A loop phenylalanine with an arginine for a neighbor stands out on this site of the DUF2218 domain-containing protein from Acidisoma, a largely helical surface rich in aromatic and basic side chains. The binder is a nanobody, numbered sequentially along its chain. All structures and binding outcomes here are computed rather than measured.

Target sequence: MTETVLTIAAGAEARWPTAMPARYMGQLCKHFAHRLRVTLNEKDGSIDFDTGRCVLQAESDVLVMRVEAVSEAELPRLQRVVLSHLQRFAFREMTEADLAAIAWVKA

Starting nanobody: EVQLVESGGGLVQPGRSLTLSCAASGSTFSDGWSGWYRQAPGKQRELVAAIFDSTPNYADSVKGRFTISRDNAKNSIYLQMNSLRPEDTALYYCARDDDIHLDELYWGQGTQVTVSS

Initially, binder W33 rests on target R88 and F89, and binder F52 on target Q27, K30, H31 and F89. Binder L47 and N57 meet the target's loop phenylalanine, F91. In CDR3, L102 lies against target F32, F49 and V81.

The first design, D31→M with L105→K, likely disfavors complex formation. In CDR1, M31 gains contact with target H31, but CDR3 position 105 loses target R88, possibly through charge repulsion. The pose shifts, separating binder W33 and L47 from target F89 and F91, respectively.

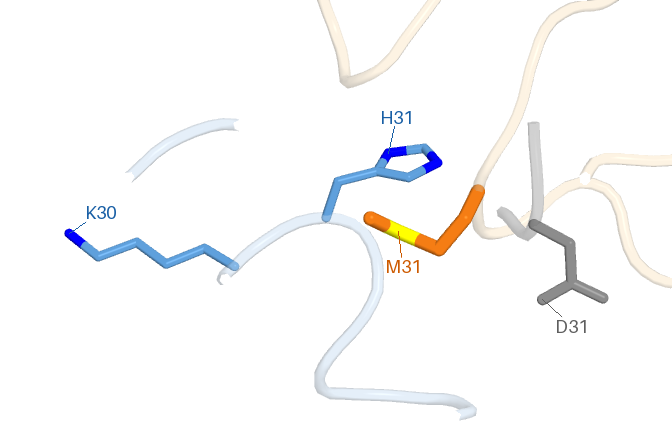
D31→M near target K30 and H31, with the old binder laid onto the new pose (old side chain gray, new orange, target blue). The close-ups each come from a single predicted structure, whose polar contacts are dashed; the description keeps to bonds found in a majority of the models.

With W33→Y and A50→L, predicted affinity falls relative to the start. No reliable pose emerges, so the cost of shrinking the ring against target R88 and F89 cannot be separated from that of adding bulk near target F91.

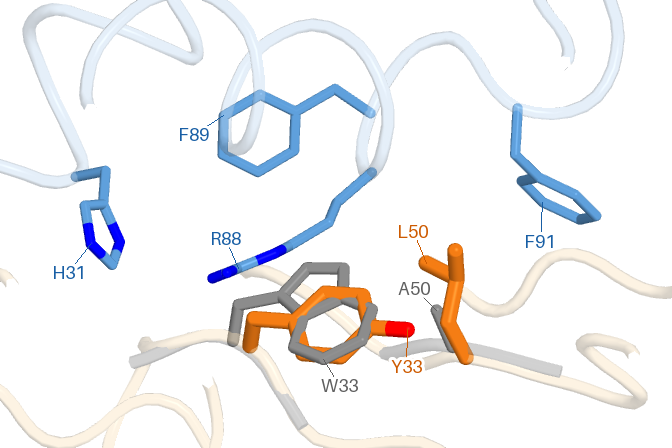
W33→Y and A50→L with target H31, R88, F89 and F91.

In the N57→D, D99→E design, modelled recognition improves. CDR2 residue D57 keeps target F91 and adds a salt bridge to R92. In CDR3, the longer E99 adds a salt bridge and a backbone hydrogen bond to target R35. Both acids plausibly suit this basic surface, and the design becomes the current lead.

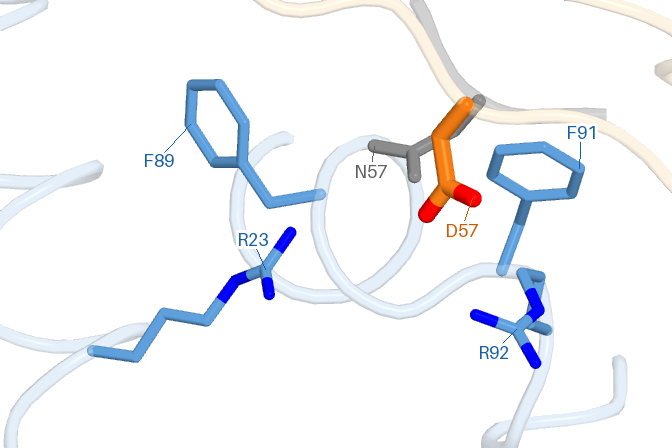
N57→D with target R23, F89, F91 and R92.

D97→P with L105→Q likely favors complex formation, and both are carried forward. Proline still touches target H31 but gives up the aspartate's hydrogen bonds to H31 and H85 and its salt bridge to R88. Binder Q105 stays against target R88. The contacts do not explain the gain, although proline may stiffen CDR3.

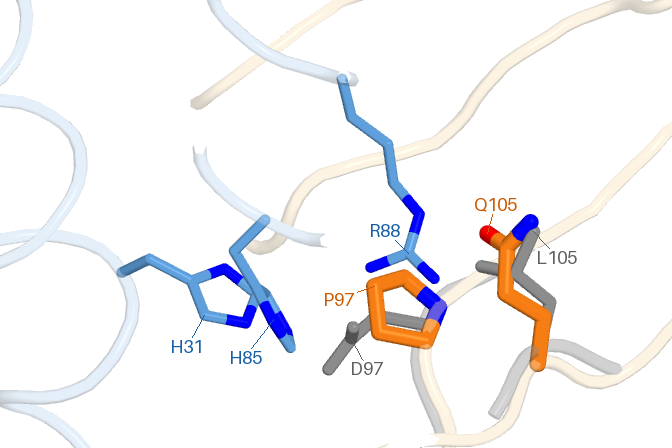
D97→P and L105→Q with target H31, H85 and R88.

With L102→T and D103→Y, predicted affinity drops far below the current lead. The small, polar threonine loses leucine's packing against target F32, F49 and V81. Tyrosine lies against target R80 and makes a backbone hydrogen bond to R88, but forfeits the R80 salt bridge.

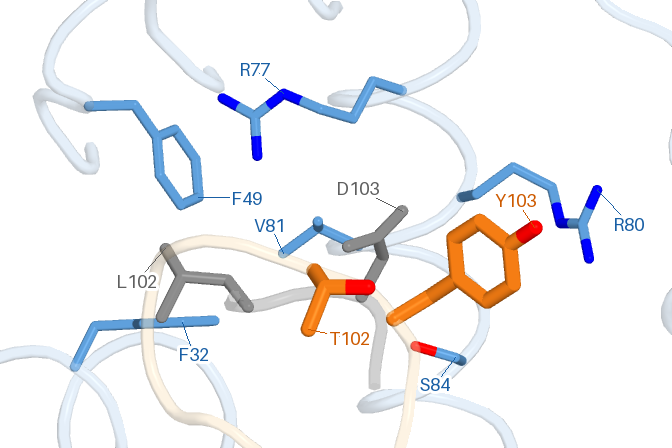
L102→T and D103→Y with target F32, F49, R80 and V81.

In the P97→A, L102→N design, modelled recognition is much poorer. The binder cannot be placed with confidence. Putting an amide where leucine met the target's hydrophobic patch may contribute, as may freeing the backbone beside target H31.

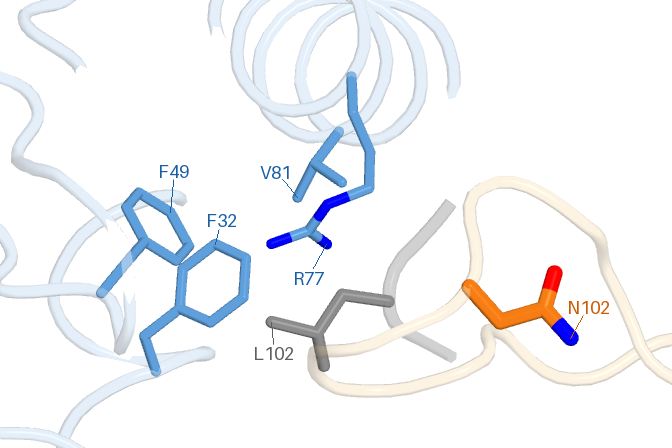
L102→N with target F32, F49, R77 and V81.

D57→W with Q105→Y likely disfavors complex formation strongly. The pose is uncertain, but tryptophan cannot keep the salt bridge to target R92, and the new rings may be too bulky beside target F91 and R88.

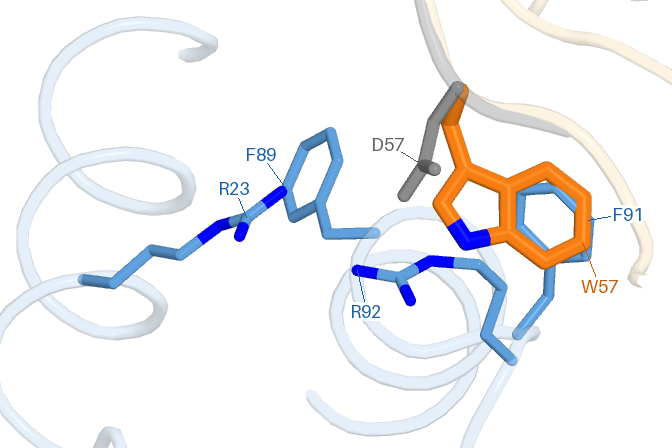
D57→W, laid onto the earlier pose, with target F91 and R92.

With W33→H and D57→Q, expected affinity decreases sharply, again without a dependable pose. Histidine offers less surface to target R88 and F89, and glutamine lacks the charge that paired with target R92. Either could be responsible.

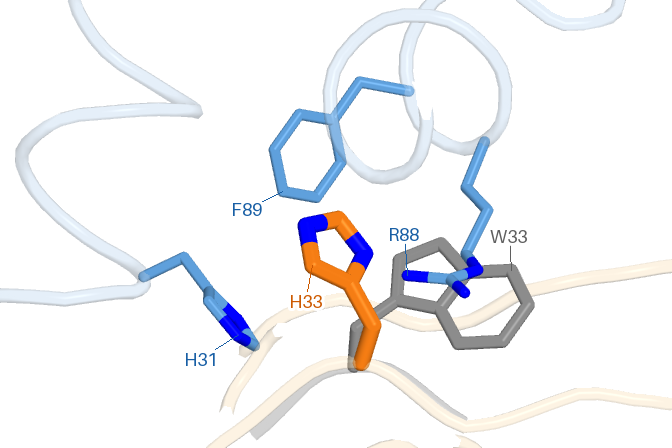
W33→H, laid onto the earlier pose, with target H31, R88 and F89.

In the I100→V, L102→D design, predicted recognition is far poorer. Binder I100 had no stable contact, and valine only grazes target R35. The likelier cause is aspartate, which brings charge to a nonpolar patch and loses the packing against target F32, F49 and V81.

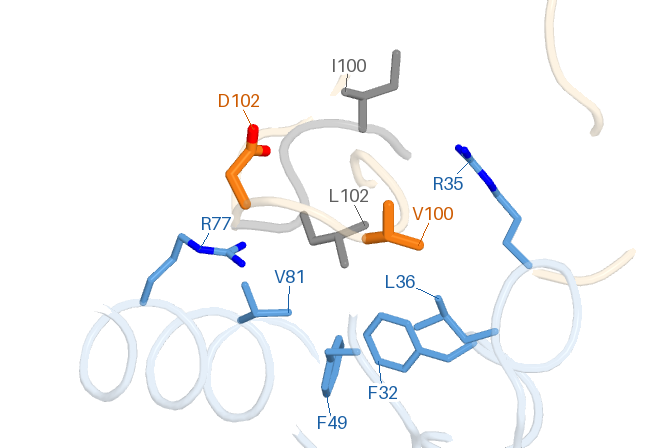
I100→V and L102→D with target F32, R35, F49 and V81.

A50→E with L102→F likely weakens the complex considerably. Phenylalanine keeps target F32 and V81 but exchanges F49 for R35 and L36, suggesting a different fit for the larger side chain. Binder E50 presses on target F91, which alanine only brushed, and burying its charge may also be costly.

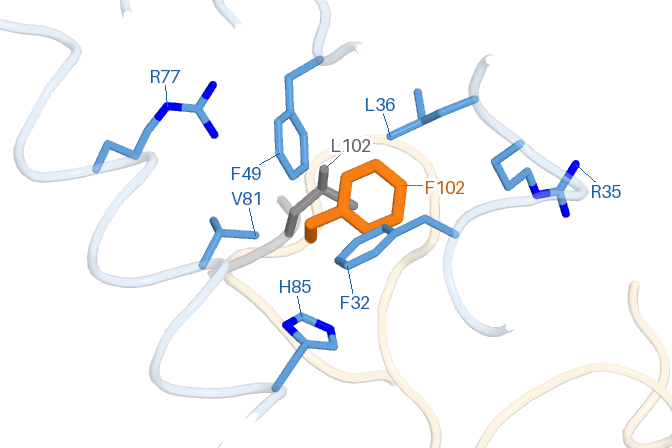
L102→F with target F32, R35, L36, F49 and V81.

With A59→S and I100→P, computed affinity falls steeply. Binder position 59 remains at the fringe of target F91, proline just reaches target R35, and binder D53 loses its packing against target K30. These small changes do not account for the result, though proline may distort CDR3 here.

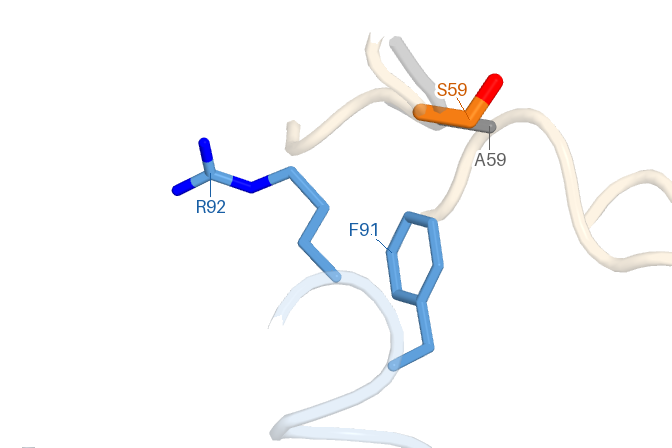
A59→S with target F91 and R92.

In the L102→V, D103→Y design, modelled recognition is much worse than in the current lead. The shorter valine has no lasting hold on the target's hydrophobic patch, and tyrosine replaces the salt bridge to target R80 with a glancing contact at V81.

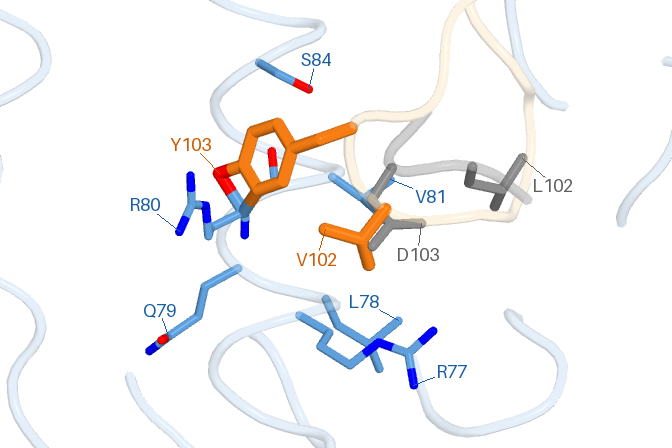
L102→V and D103→Y near target R77, R80 and V81, with the old binder laid onto the new pose.

D57→N with Q105→L, restoring two starting residues, likely disfavors complex formation. Leucine meets target R88 as glutamine did. Asparagine stays against target F91 and R92 without the salt bridge, which points to a role for charge, although the pair does not isolate it.

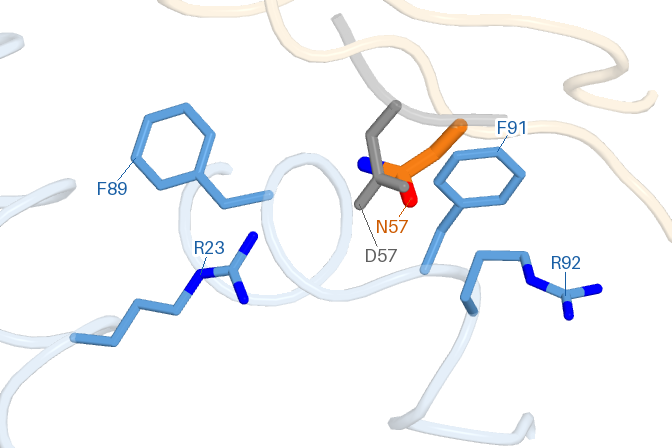
D57→N with target R23, F89, F91 and R92.

With S34→A and D53→E, predicted affinity increases, and this design becomes the current lead. CDR1 position 34 has no persistent target contact before or after. In CDR2, E53 merely skims target K30, where aspartate formed a salt bridge. The contacts leave this gain unexplained.

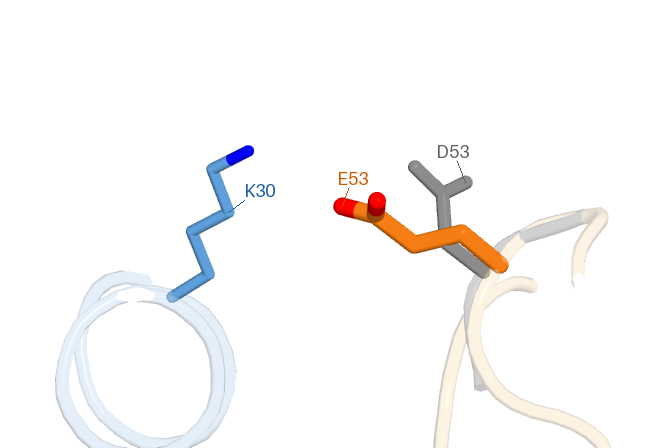
D53→E with target K30.

In the D57→E, L102→V design, computed recognition is far poorer. The longer acid keeps target F91 but pairs with R23 instead of R92, while valine keeps target F32 and V81 but loses F49. Both substitutions are conservative, so side-chain reach appears to matter at one or both positions.

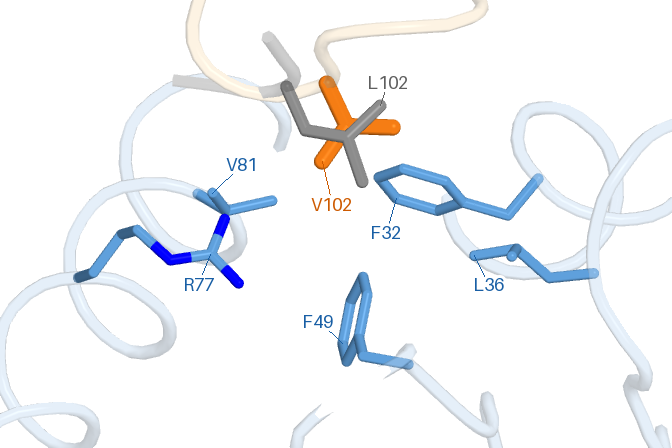
L102→V with target F32, F49 and V81.

W33→Y with F52→I likely carries a large penalty for complex formation. Tyrosine retains target R88 and F89 and adds a backbone hydrogen bond to H31. In CDR2, isoleucine holds target Q27 and F89 but loses K30 and H31, which the broader phenyl ring covered.

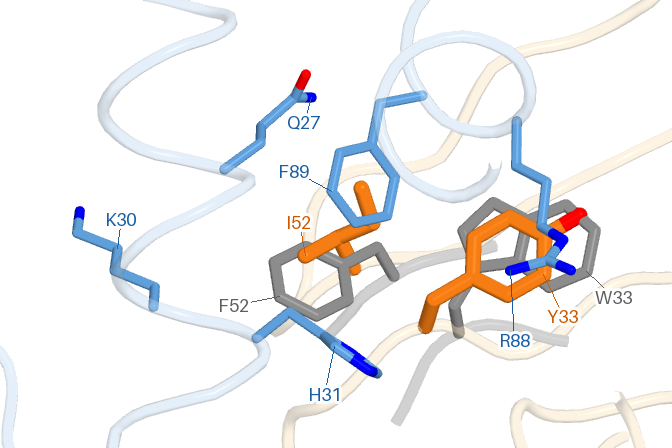
W33→Y and F52→I with target Q27, K30, H31, R88 and F89.

With F52→I and Y58→N, expected affinity is greatly reduced. Isoleucine again loses target K30 and H31, while the previously marginal binder position 58 gains a backbone hydrogen bond to target R92. The repeated loss implicates F52→I, though it is never tested alone.

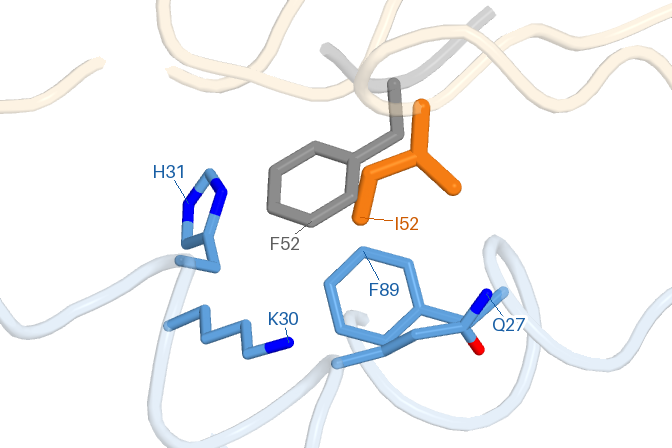
F52→I with target Q27, K30, H31 and F89.

In the W33→K, Y58→E design, predicted recognition is much poorer, and no trustworthy pose is found. Lysine replaces the ring beside target R88 and F89 with a charge that the arginine may repel. The effect of glutamate, at a position formerly on the edge of target F91 and R92, is unclear.

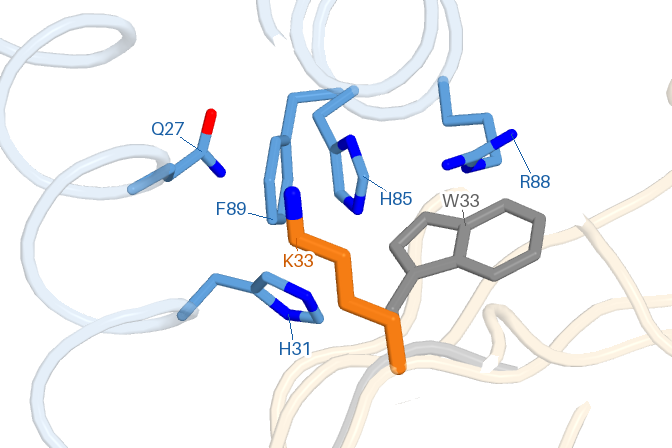
W33→K, laid onto the earlier pose, with target H31, R88 and F89.

A50→W with L102→N likely leaves complex formation about unchanged, and the current lead stays. Asparagine loses target F32 and F49 and only brushes V81 and H85. Tryptophan, reaching much farther than alanine, lies against target F89 and F91 and hydrogen-bonds to the R88 backbone. These gains may offset the loss of leucine.

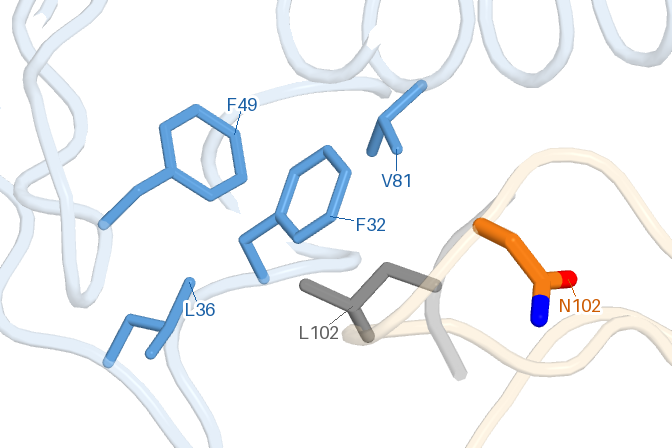
L102→N with target F32, L36, F49 and V81.

The best design overall carries S34→A, D53→E, N57→D, D97→P, D99→E and L105→Q. It is predicted to bind far better than the start, with a confidently modelled interface.

Final sequence: EVQLVESGGGLVQPGRSLTLSCAASGSTFSDGWAGWYRQAPGKQRELVAAIFESTPDYADSVKGRFTISRDNAKNSIYLQMNSLRPEDTALYYCARPDEIHLDEQYWGQGTQVTVSS

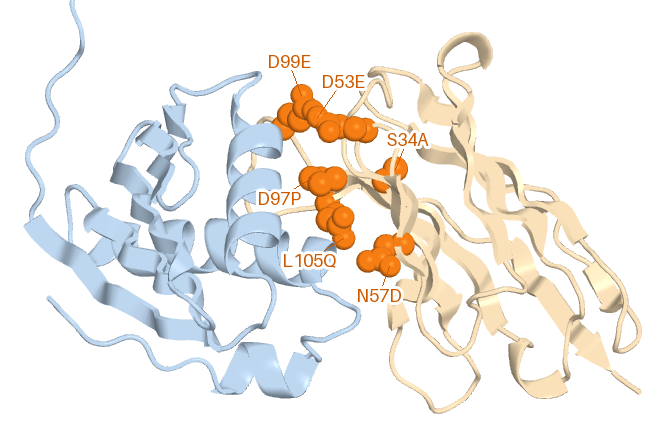
The final complex, with the target pale blue, the binder pale orange and side chains that differ from the start as orange spheres.

The predictions favor a binder that combines fitted nonpolar side chains with acids facing the target's arginines. Binder W33 covers target R88 and F89, binder F52 spans target Q27, K30, H31 and F89, and binder L102 fits target F32, F49 and V81. Around them, binder D57 and D103 pair with target R92 and R80, respectively, and binder E99 lies along target R35. Binder P97 with Q105, and A34 with E53, are favored as pairs for reasons the contacts do not reveal. Because every substitution comes with a partner, individual preferences remain inferences. The predictions argue against shrinking the rings at binder positions 33 and 52, neutralizing or lengthening D57, and placing lysine beside target R88. They also argue against replacing binder L102, a change tolerated only alongside tryptophan at position 50.